Mutating a nanobody against a TerB family tellurite resistance protein

The target was a TerB family tellurite resistance protein from Gammaproteobacteria, possibly a single domain of it: MRGWLKGLNSGRTVCPQQDQRRAAAALMYEVARADGQWQESESRALIQRMAARWQLTGEDAEALLDEARHTAENATDYHELIRTLRQWQPEERRDLIIDMWAVAHADGEVHPQEEYVIRKVGDLLYVAHSDFIRGKLGNV

The starting binder was a nanobody (VHH): QVQLVESGGGLVQPRGSLRLSCAASGFTDPPVIMSWYRQAPGKEREMVSTILTFIGLTNYSDSVKGRFTISRDNAKNTVYLHMNSLKPEDTAVYYCNAMSLDGDPWGQGTQVTVSS

Folding the sequences together gives this model.
Amino acid sequence: MRGWLKGLNSGRTVCPQQDQRRAAAALMYEVARADGQWQESESRALIQRMAARWQLTGEDAEALLDEARHTAENATDYHELIRTLRQWQPEERRDLIIDMWAVAHADGEVHPQEEYVIRKVGDLLYVAHSDFIRGKLGNV
Amino acid sequence: QVQLVESGGGLVQPRGSLRLSCAASGFTDPPVIMSWYRQAPGKEREMVSTILTFIGLTNYSDSVKGRFTISRDNAKNTVYLHMNSLKPEDTAVYYCNAMSLDGDPWGQGTQVTVSS
Repeated sequence: MRGWLKGLNSGRTVCPQQDQRRAAAALMYEVARADGQWQESESRALIQRMAARWQLTGEDAEALLDEARHTAENATDYHELIRTLRQWQPEERRDLIIDMWAVAHADGEVHPQEEYVIRKVGDLLYVAHSDFIRGKLGNV
Repeated sequence: QVQLVESGGGLVQPRGSLRLSCAASGFTDPPVIMSWYRQAPGKEREMVSTILTFIGLTNYSDSVKGRFTISRDNAKNTVYLHMNSLKPEDTAVYYCNAMSLDGDPWGQGTQVTVSS
């Protein structure tokens, strides 16, 4: 059997559409930067993990990061942005939370404020409590 | 049971100021996002300002940037819209919205009228 990448997605893509990726990256970048506990390098790492999960490389990954930075300076309807993200598959919303935990764990210790921010983003995206806990413990 | 109640609207002269309030009640956890929208007669509802309450991140439409300020009192579960330098085109019904695990309710709105 050749290595089918999961075969067919039944009308879904492995990677969200470009405007949806841009919207998610903008939200994640702004949330990570605005908290004050996340460094610029952590915000970049988060966007790079999202890009890798979406199989974006090189110029496409850098473009995603650049758009995320610029969106912070434009009037963004965060209500519409969140509503759009909530229409994603549960696994895609879970993966965003897992990526935040992975970045927070990278230096070995997670600040309580970082956990608070990740929890609130999970609330925004209706991420199941079990998925949040698995991300926190580093087992998923 | 979750509820948003707006107040503070009224009639004001051009270049005047108003402060709108949105009181949230019935939520198990505080809303994660609170927003102000407005709808002028014959127009669609449009975003005015948003605050991500857990980090204090704010955003404004271009039409109000520099004139309006959104703020939050966590102790009272209340969000404010401080409106300065009001113009006739700011005349609208202003609505509060929240996004939370308990739902995404809208308030009933408060009328702001800026006389010409």

The site was largely helical. At the outset, the binder's CDR2 lay across a stretch of the target running from Glu30 and Ala34 to Tyr78, Val117 and Val121. CDR1 rested on target Lys120 and Leu124, CDR3 reached target Ile82, Arg86, Asp123 and Tyr126, and framework side chains met target Asp77 and His79. Residues are numbered sequentially along each chain, without an antibody numbering scheme.

All structures and outcomes here were computed, with no assay behind any of them. Each mutant was built on the best design so far, called the reference, and compared with it. Mutations always refer to the binder.

1. With p.Phe54Tyr in the binder, predicted binding went down sharply. In the reference, CDR2 residue Phe54 packed against target Val31, Tyr116, Val117, Lys120 and Val121. The mutant had no reliable modelled pose, so its contacts could not be read. Tyrosine adds only a hydroxyl, and a reasonable inference is that this polar group was costly to bury among the target's valines. The starting design remained the reference.

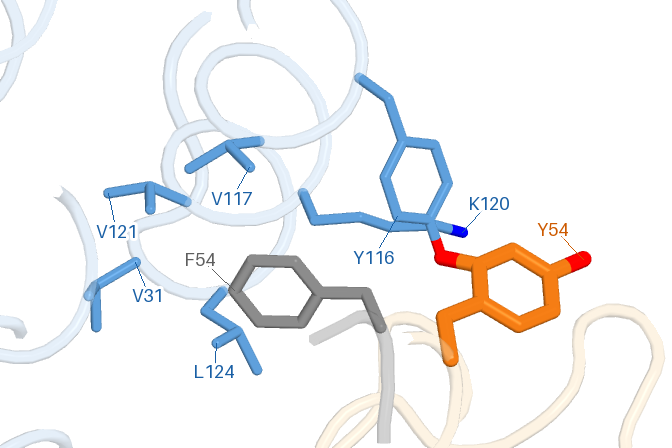
The p.Phe54Tyr site with target Val31, Tyr116, Val117, Lys120, Val121 and Leu124, showing the old side chain in gray, the new one in orange and target residues in blue. The close-ups each come from a single predicted structure, whose polar contacts are dashed; the text counts only contacts that most of the models share.

2. The pair p.Phe54Lys + p.Leu101Val lowered predicted affinity greatly. Binder Leu101, in CDR3, had lain against target Asp123 and Tyr126, and again no dependable pose emerged. Lysine at 54 would bring a positive charge to a greasy patch beside target Lys120, which makes it a plausible culprit, but the two mutations were not separated. Neither was kept.

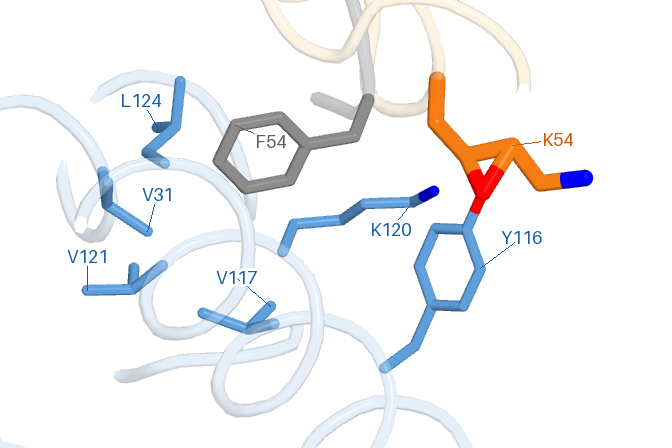
The p.Phe54Lys site with target Val31, Tyr116, Val117, Lys120 and Val121.

3. The p.Ile33Thr + p.Leu57Ile mutant was predicted to bind far worse. In the reference, CDR1 residue Ile33 touched target Leu124, and CDR2 residue Leu57 touched target Glu30, Ala34 and Tyr78. Threonine is smaller and more polar than isoleucine, while isoleucine branches closer to the backbone than leucine. Either could have disturbed packing, but the mutant could not be placed on the target with confidence, and the cause stayed open. Both mutations were dropped.

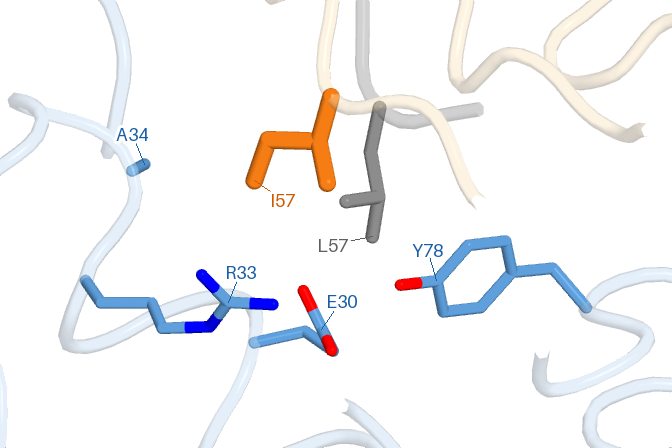
The p.Leu57Ile site with target Glu30, Arg33, Ala34 and Tyr78.

4. The predicted effect of p.Leu57Arg was stronger binding. Where leucine had only packed against target Glu30 and its neighbours, arginine formed a salt bridge with that glutamate and lay along target Arg33. The bridge apparently outweighed the nearness of two positive charges. Elsewhere, binder Ile55 gained target Val117 and binder Trp106 gained target His79, while binder Phe54 and Ile55 left target Val31 and binder Asn59 lost its hydrogen bond to the backbone of target Thr76. This mutant became the reference.

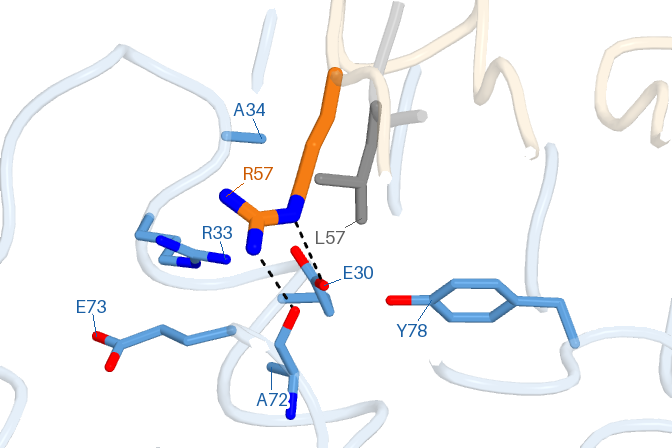
The p.Leu57Arg site with target Glu30, Arg33, Ala34 and Tyr78.

5. The binder with p.Thr50Val + p.Leu101Pro was expected to bind more avidly than the reference. In CDR2, Val50 packed on target Tyr78 as threonine had, with a methyl in place of the hydroxyl. In CDR3, Pro101 still touched target Asp123, and a backbone hydrogen bond to target Tyr126 replaced leucine's packing there. Binder Leu52 also reached target Glu30. A less polar contact with the aromatic ring or a stiffer loop could have helped, though neither mutation was tested alone. Both were carried forward.

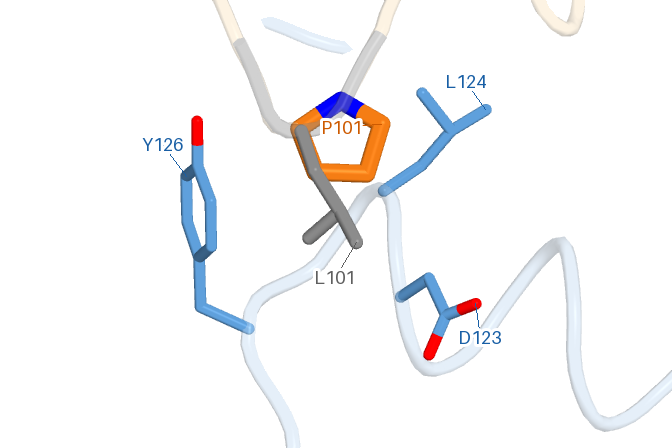
The p.Leu101Pro site with target Asp123, Leu124 and Tyr126.

6. When p.Asp29Glu was made, predicted binding stayed about where it was. CDR1 residue Asp29 had no lasting contact with the target. The longer glutamate reached target Lys120 and formed a salt bridge, but it also approached the negatively charged target Asp123. Attraction and repulsion may have cancelled, or this position may simply have contributed little. The reference kept Asp29.

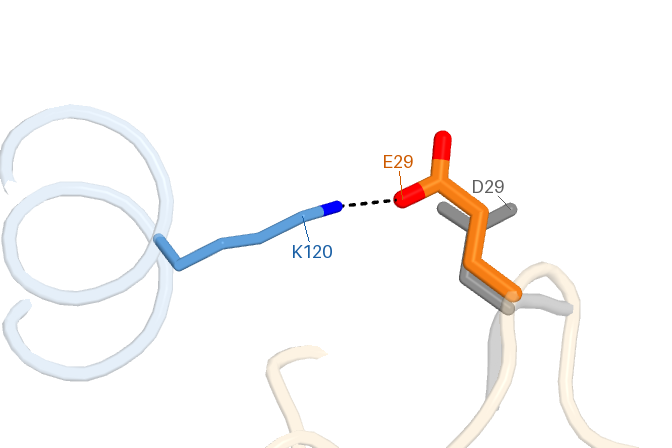
The p.Asp29Glu site with target Lys120.

7. Together, p.Val32Ala + p.Asp104Leu cut predicted affinity steeply. CDR1 residue Val32 had packed against target Lys120 and Leu124, and CDR3 residue Asp104 had formed a salt bridge with target Arg86. Alanine offers less packing surface, and leucine cannot pair with a charge. No trustworthy pose was obtained, and the loss could not be divided between the two mutations. The reference was unchanged.

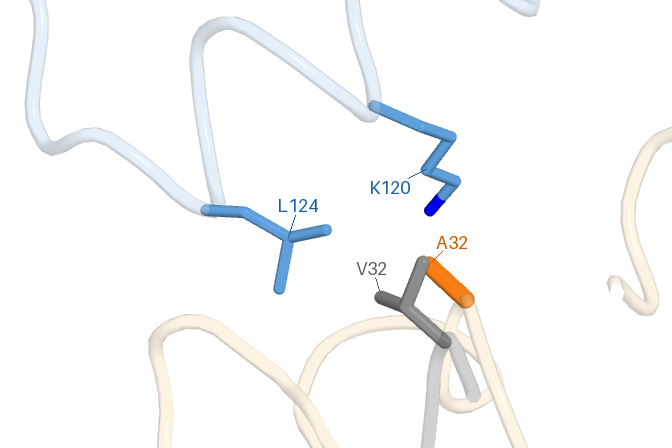
The p.Val32Ala site with target Lys120 and Leu124.

8. The p.Asn97Leu mutant was predicted to bind about as well as the reference. By this stage, Asn97 at the base of CDR3 only packed against target His79, and the similarly sized leucine did the same. Binder Arg57 gained a hydrogen bond to the backbone of target Glu30, without evident benefit. Position 97 seemed to accept either a polar or a nonpolar side chain, and asparagine was retained.

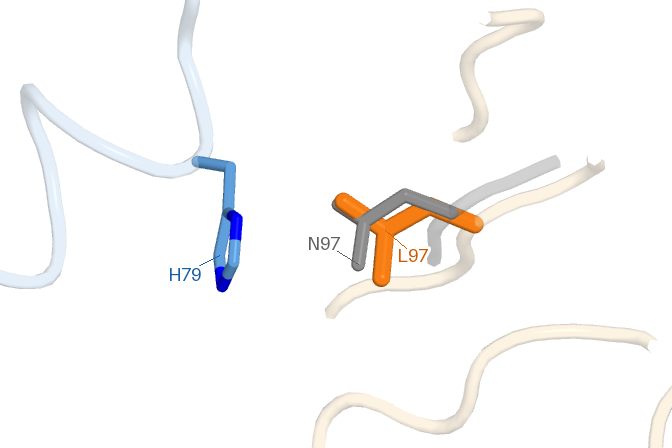
The p.Asn97Leu site with target His79.

9. For p.Phe54Tyr + p.Ile55Lys, the computed result was much weaker binding. Binder Tyr54 hydrogen bonded to the backbone of target Val31 and touched target Tyr116, but lost phenylalanine's contact with target Val121. Next to it in CDR2, Ile55 had packed on target Glu30, Ala34 and Val117, of which lysine kept only Ala34. The new hydrogen bond seemed a poor exchange for the nonpolar packing. Since tyrosine alone had been damaging in mutant 1, lysine's share was uncertain. Neither was adopted.

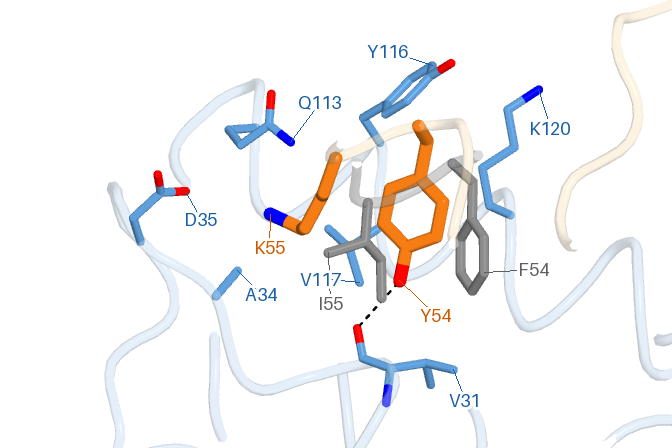
The p.Phe54Tyr + p.Ile55Lys sites with target Val31, Ala34, Tyr116, Val117 and Lys120.

10. The binder carrying p.Leu52Ile + p.Phe54Tyr was predicted to bind far less avidly than the reference. CDR2 residue Leu52 had packed on target Glu30 and Tyr78, whereas isoleucine only grazed Tyr78. Binder Tyr54 again traded target Val121 for Tyr116. Binder Ile55 lost target Val117 and gained Asp35, binder Met47 left target Thr76, and binder Arg57 lost a hydrogen bond to the backbone of target Arg33. CDR2 appeared to sit less snugly, although tyrosine alone might have explained the outcome. The reference stood.

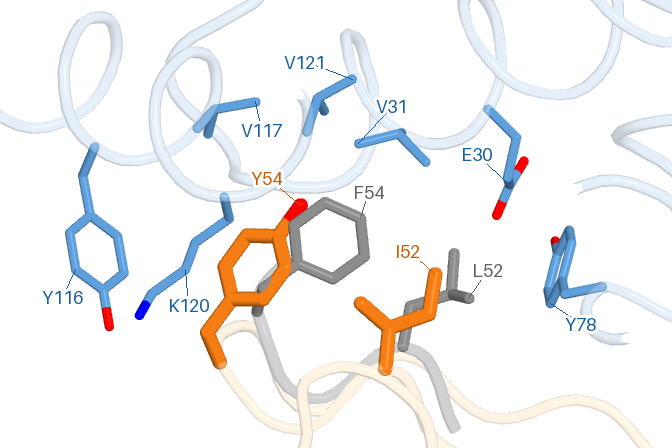
The p.Leu52Ile + p.Phe54Tyr sites with target Glu30, Tyr78, Tyr116, Val117 and Val121.

11. With p.Asn59Lys, predicted binding went up. Asn59, at the end of CDR2, had hydrogen bonded to the backbone of target Ala72 and touched target Asn74. Lysine kept that bond, packed on Ala72, and added a salt bridge with target Glu30 and a hydrogen bond to target Tyr78. Its reach and charge probably let it join binder Arg57 around the glutamate, at the tolerable price of approaching target Arg33. This mutant became the reference.

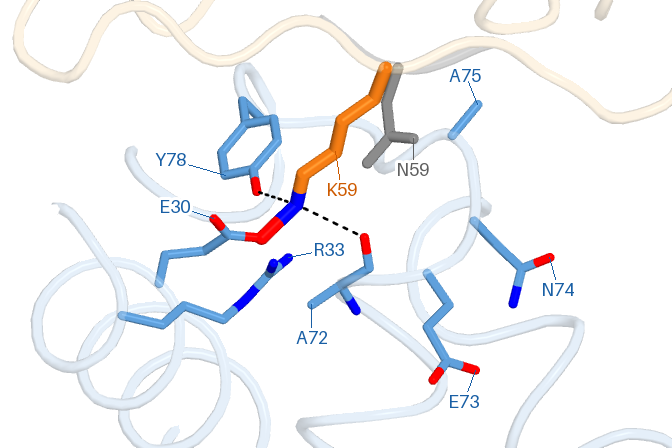
The p.Asn59Lys site with target Glu30, Arg33, Ala72, Asn74 and Tyr78.

12. The combination p.Lys59Ile + p.Pro101Val reduced predicted affinity markedly. Binder Ile59 merely packed on target Tyr78, giving up lysine's salt bridge and hydrogen bonds. Binder Leu52 lost target Glu30, and binder Arg57 lost its bond to the backbone of target Arg33. Binder Val101 kept proline's contacts with target Asp123 and Tyr126. The contacts therefore pointed to position 59, though a more flexible CDR3 could also have contributed. Lys59 and Pro101 stayed.

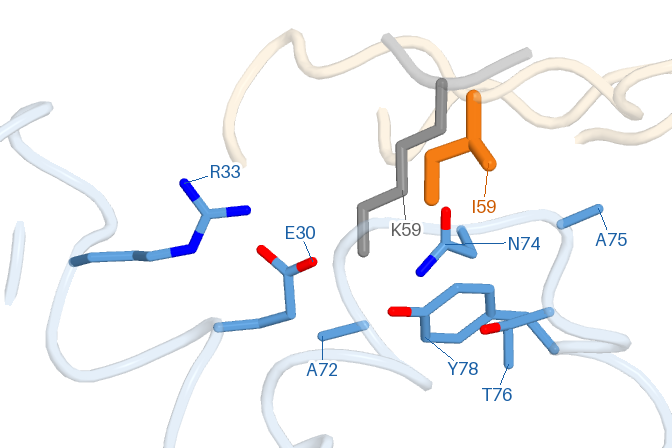
The p.Lys59Ile site with target Glu30, Arg33, Ala72 and Tyr78.

13. The p.Val50Leu mutant was predicted to bind worse. Binder Val50 had rested on target Tyr78, but the longer leucine met target Ala75 and His79 instead. Binder Ile33 also lost Tyr78. In the framework, Tyr37 moved its hydrogen bond and packing from target Asp77 to His79, which binder Met47 now touched too. The extra bulk seemed to shift this face of the nanobody off its previous seat, and valine was kept.

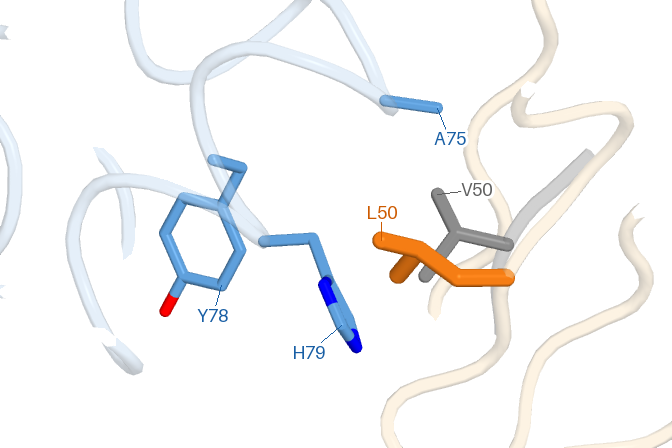
The p.Val50Leu site with target Ala75, Tyr78 and His79.

14. The expected effect of p.Asp29Gln was binding that was neither stronger nor weaker. Binder Asp29 only brushed target Lys120 in this reference, and glutamine formed a hydrogen bond with it. As with glutamate in mutant 6, a new polar contact brought no clear gain. Because glutamine is uncharged, the simpler inference for both was that such a contact was worth little here, perhaps because water competed for it. Asp29 remained.

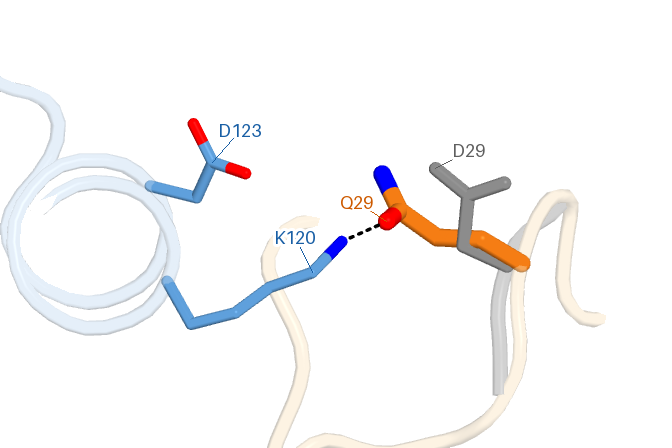
The p.Asp29Gln site with target Lys120 and Asp123.

15. The binder with p.Phe54Trp was expected to bind less avidly than the reference. Tryptophan kept target Val117 and Lys120 and gained Tyr116, but lost target Val121 and the backbone hydrogen bond that Phe54 made to target Gln113. Binder Ile55 left target Val117, while binder Lys59 gained packing on target Tyr78. The larger ring presumably fitted less well, although its broad nonpolar surface may explain why it cost less than tyrosine had. Phenylalanine was retained.

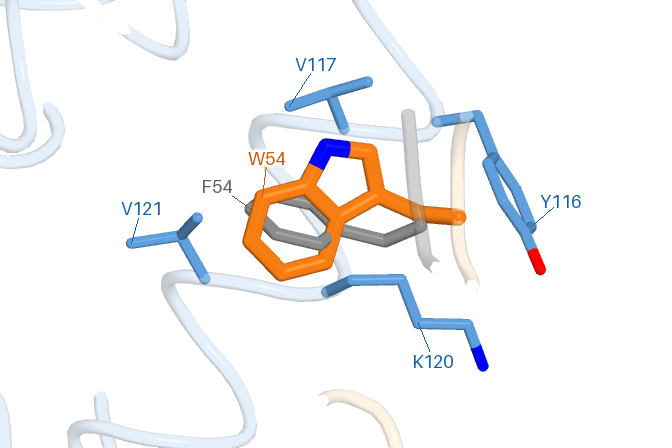
The p.Phe54Trp site with target Tyr116, Val117, Lys120 and Val121.

16. After p.Phe54Asp, predicted binding fell a long way. Binder Asp54 packed against and hydrogen bonded to target Tyr116, abandoning target Gln113, Val117, Lys120 and Val121. Binder Leu52 lost target Glu30, and binder Ile55 lost target Val117. A short, charged side chain apparently could not replace the ring on this nonpolar patch, and it formed no salt bridge with target Lys120. The mutation was discarded.

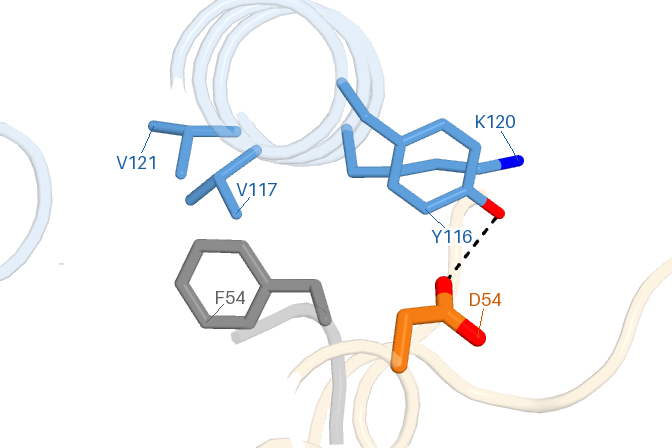
The p.Phe54Asp site with target Tyr116, Val117, Lys120 and Val121.

The best design overall was mutant 11, which carried p.Thr50Val + p.Leu57Arg + p.Asn59Lys + p.Leu101Pro. It was predicted to bind far better than the starting nanobody, with a confidently modelled interface.

Its sequence was: QVQLVESGGGLVQPRGSLRLSCAASGFTDPPVIMSWYRQAPGKEREMVSVILTFIGRTKYSDSVKGRFTISRDNAKNTVYLHMNSLKPEDTAVYYCNAMSPDGDPWGQGTQVTVSS

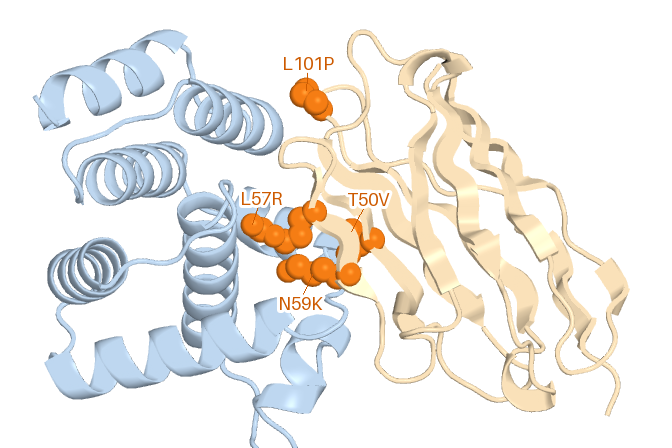
The whole final complex, with the target in pale blue, the binder in pale orange and the side chains that differ from the start as orange spheres.

Against this target, the predictions favored a CDR2 that paired nonpolar packing with well-placed positive charge. They favored phenylalanine at binder position 54, against target Val117, Lys120 and Val121. They also favored long basic side chains, Arg57 and Lys59, converging on target Glu30 despite the nearby target Arg33. Compact Val50 suited target Tyr78, and Pro101 suited target Asp123 and Tyr126, although those two were supported only as a pair.

The best design also retained binder Val32, Ile33, Leu52 and Ile55 for packing, and Asp104 for its salt bridge with target Arg86. These were changed only alongside other residues, so their individual worth remained unknown. The mutations tried at binder positions 29 and 97 made little predicted difference. The predictions argued against polar, charged or larger side chains at 54, against extra bulk at 50 and, less directly, against giving up the charge at 59.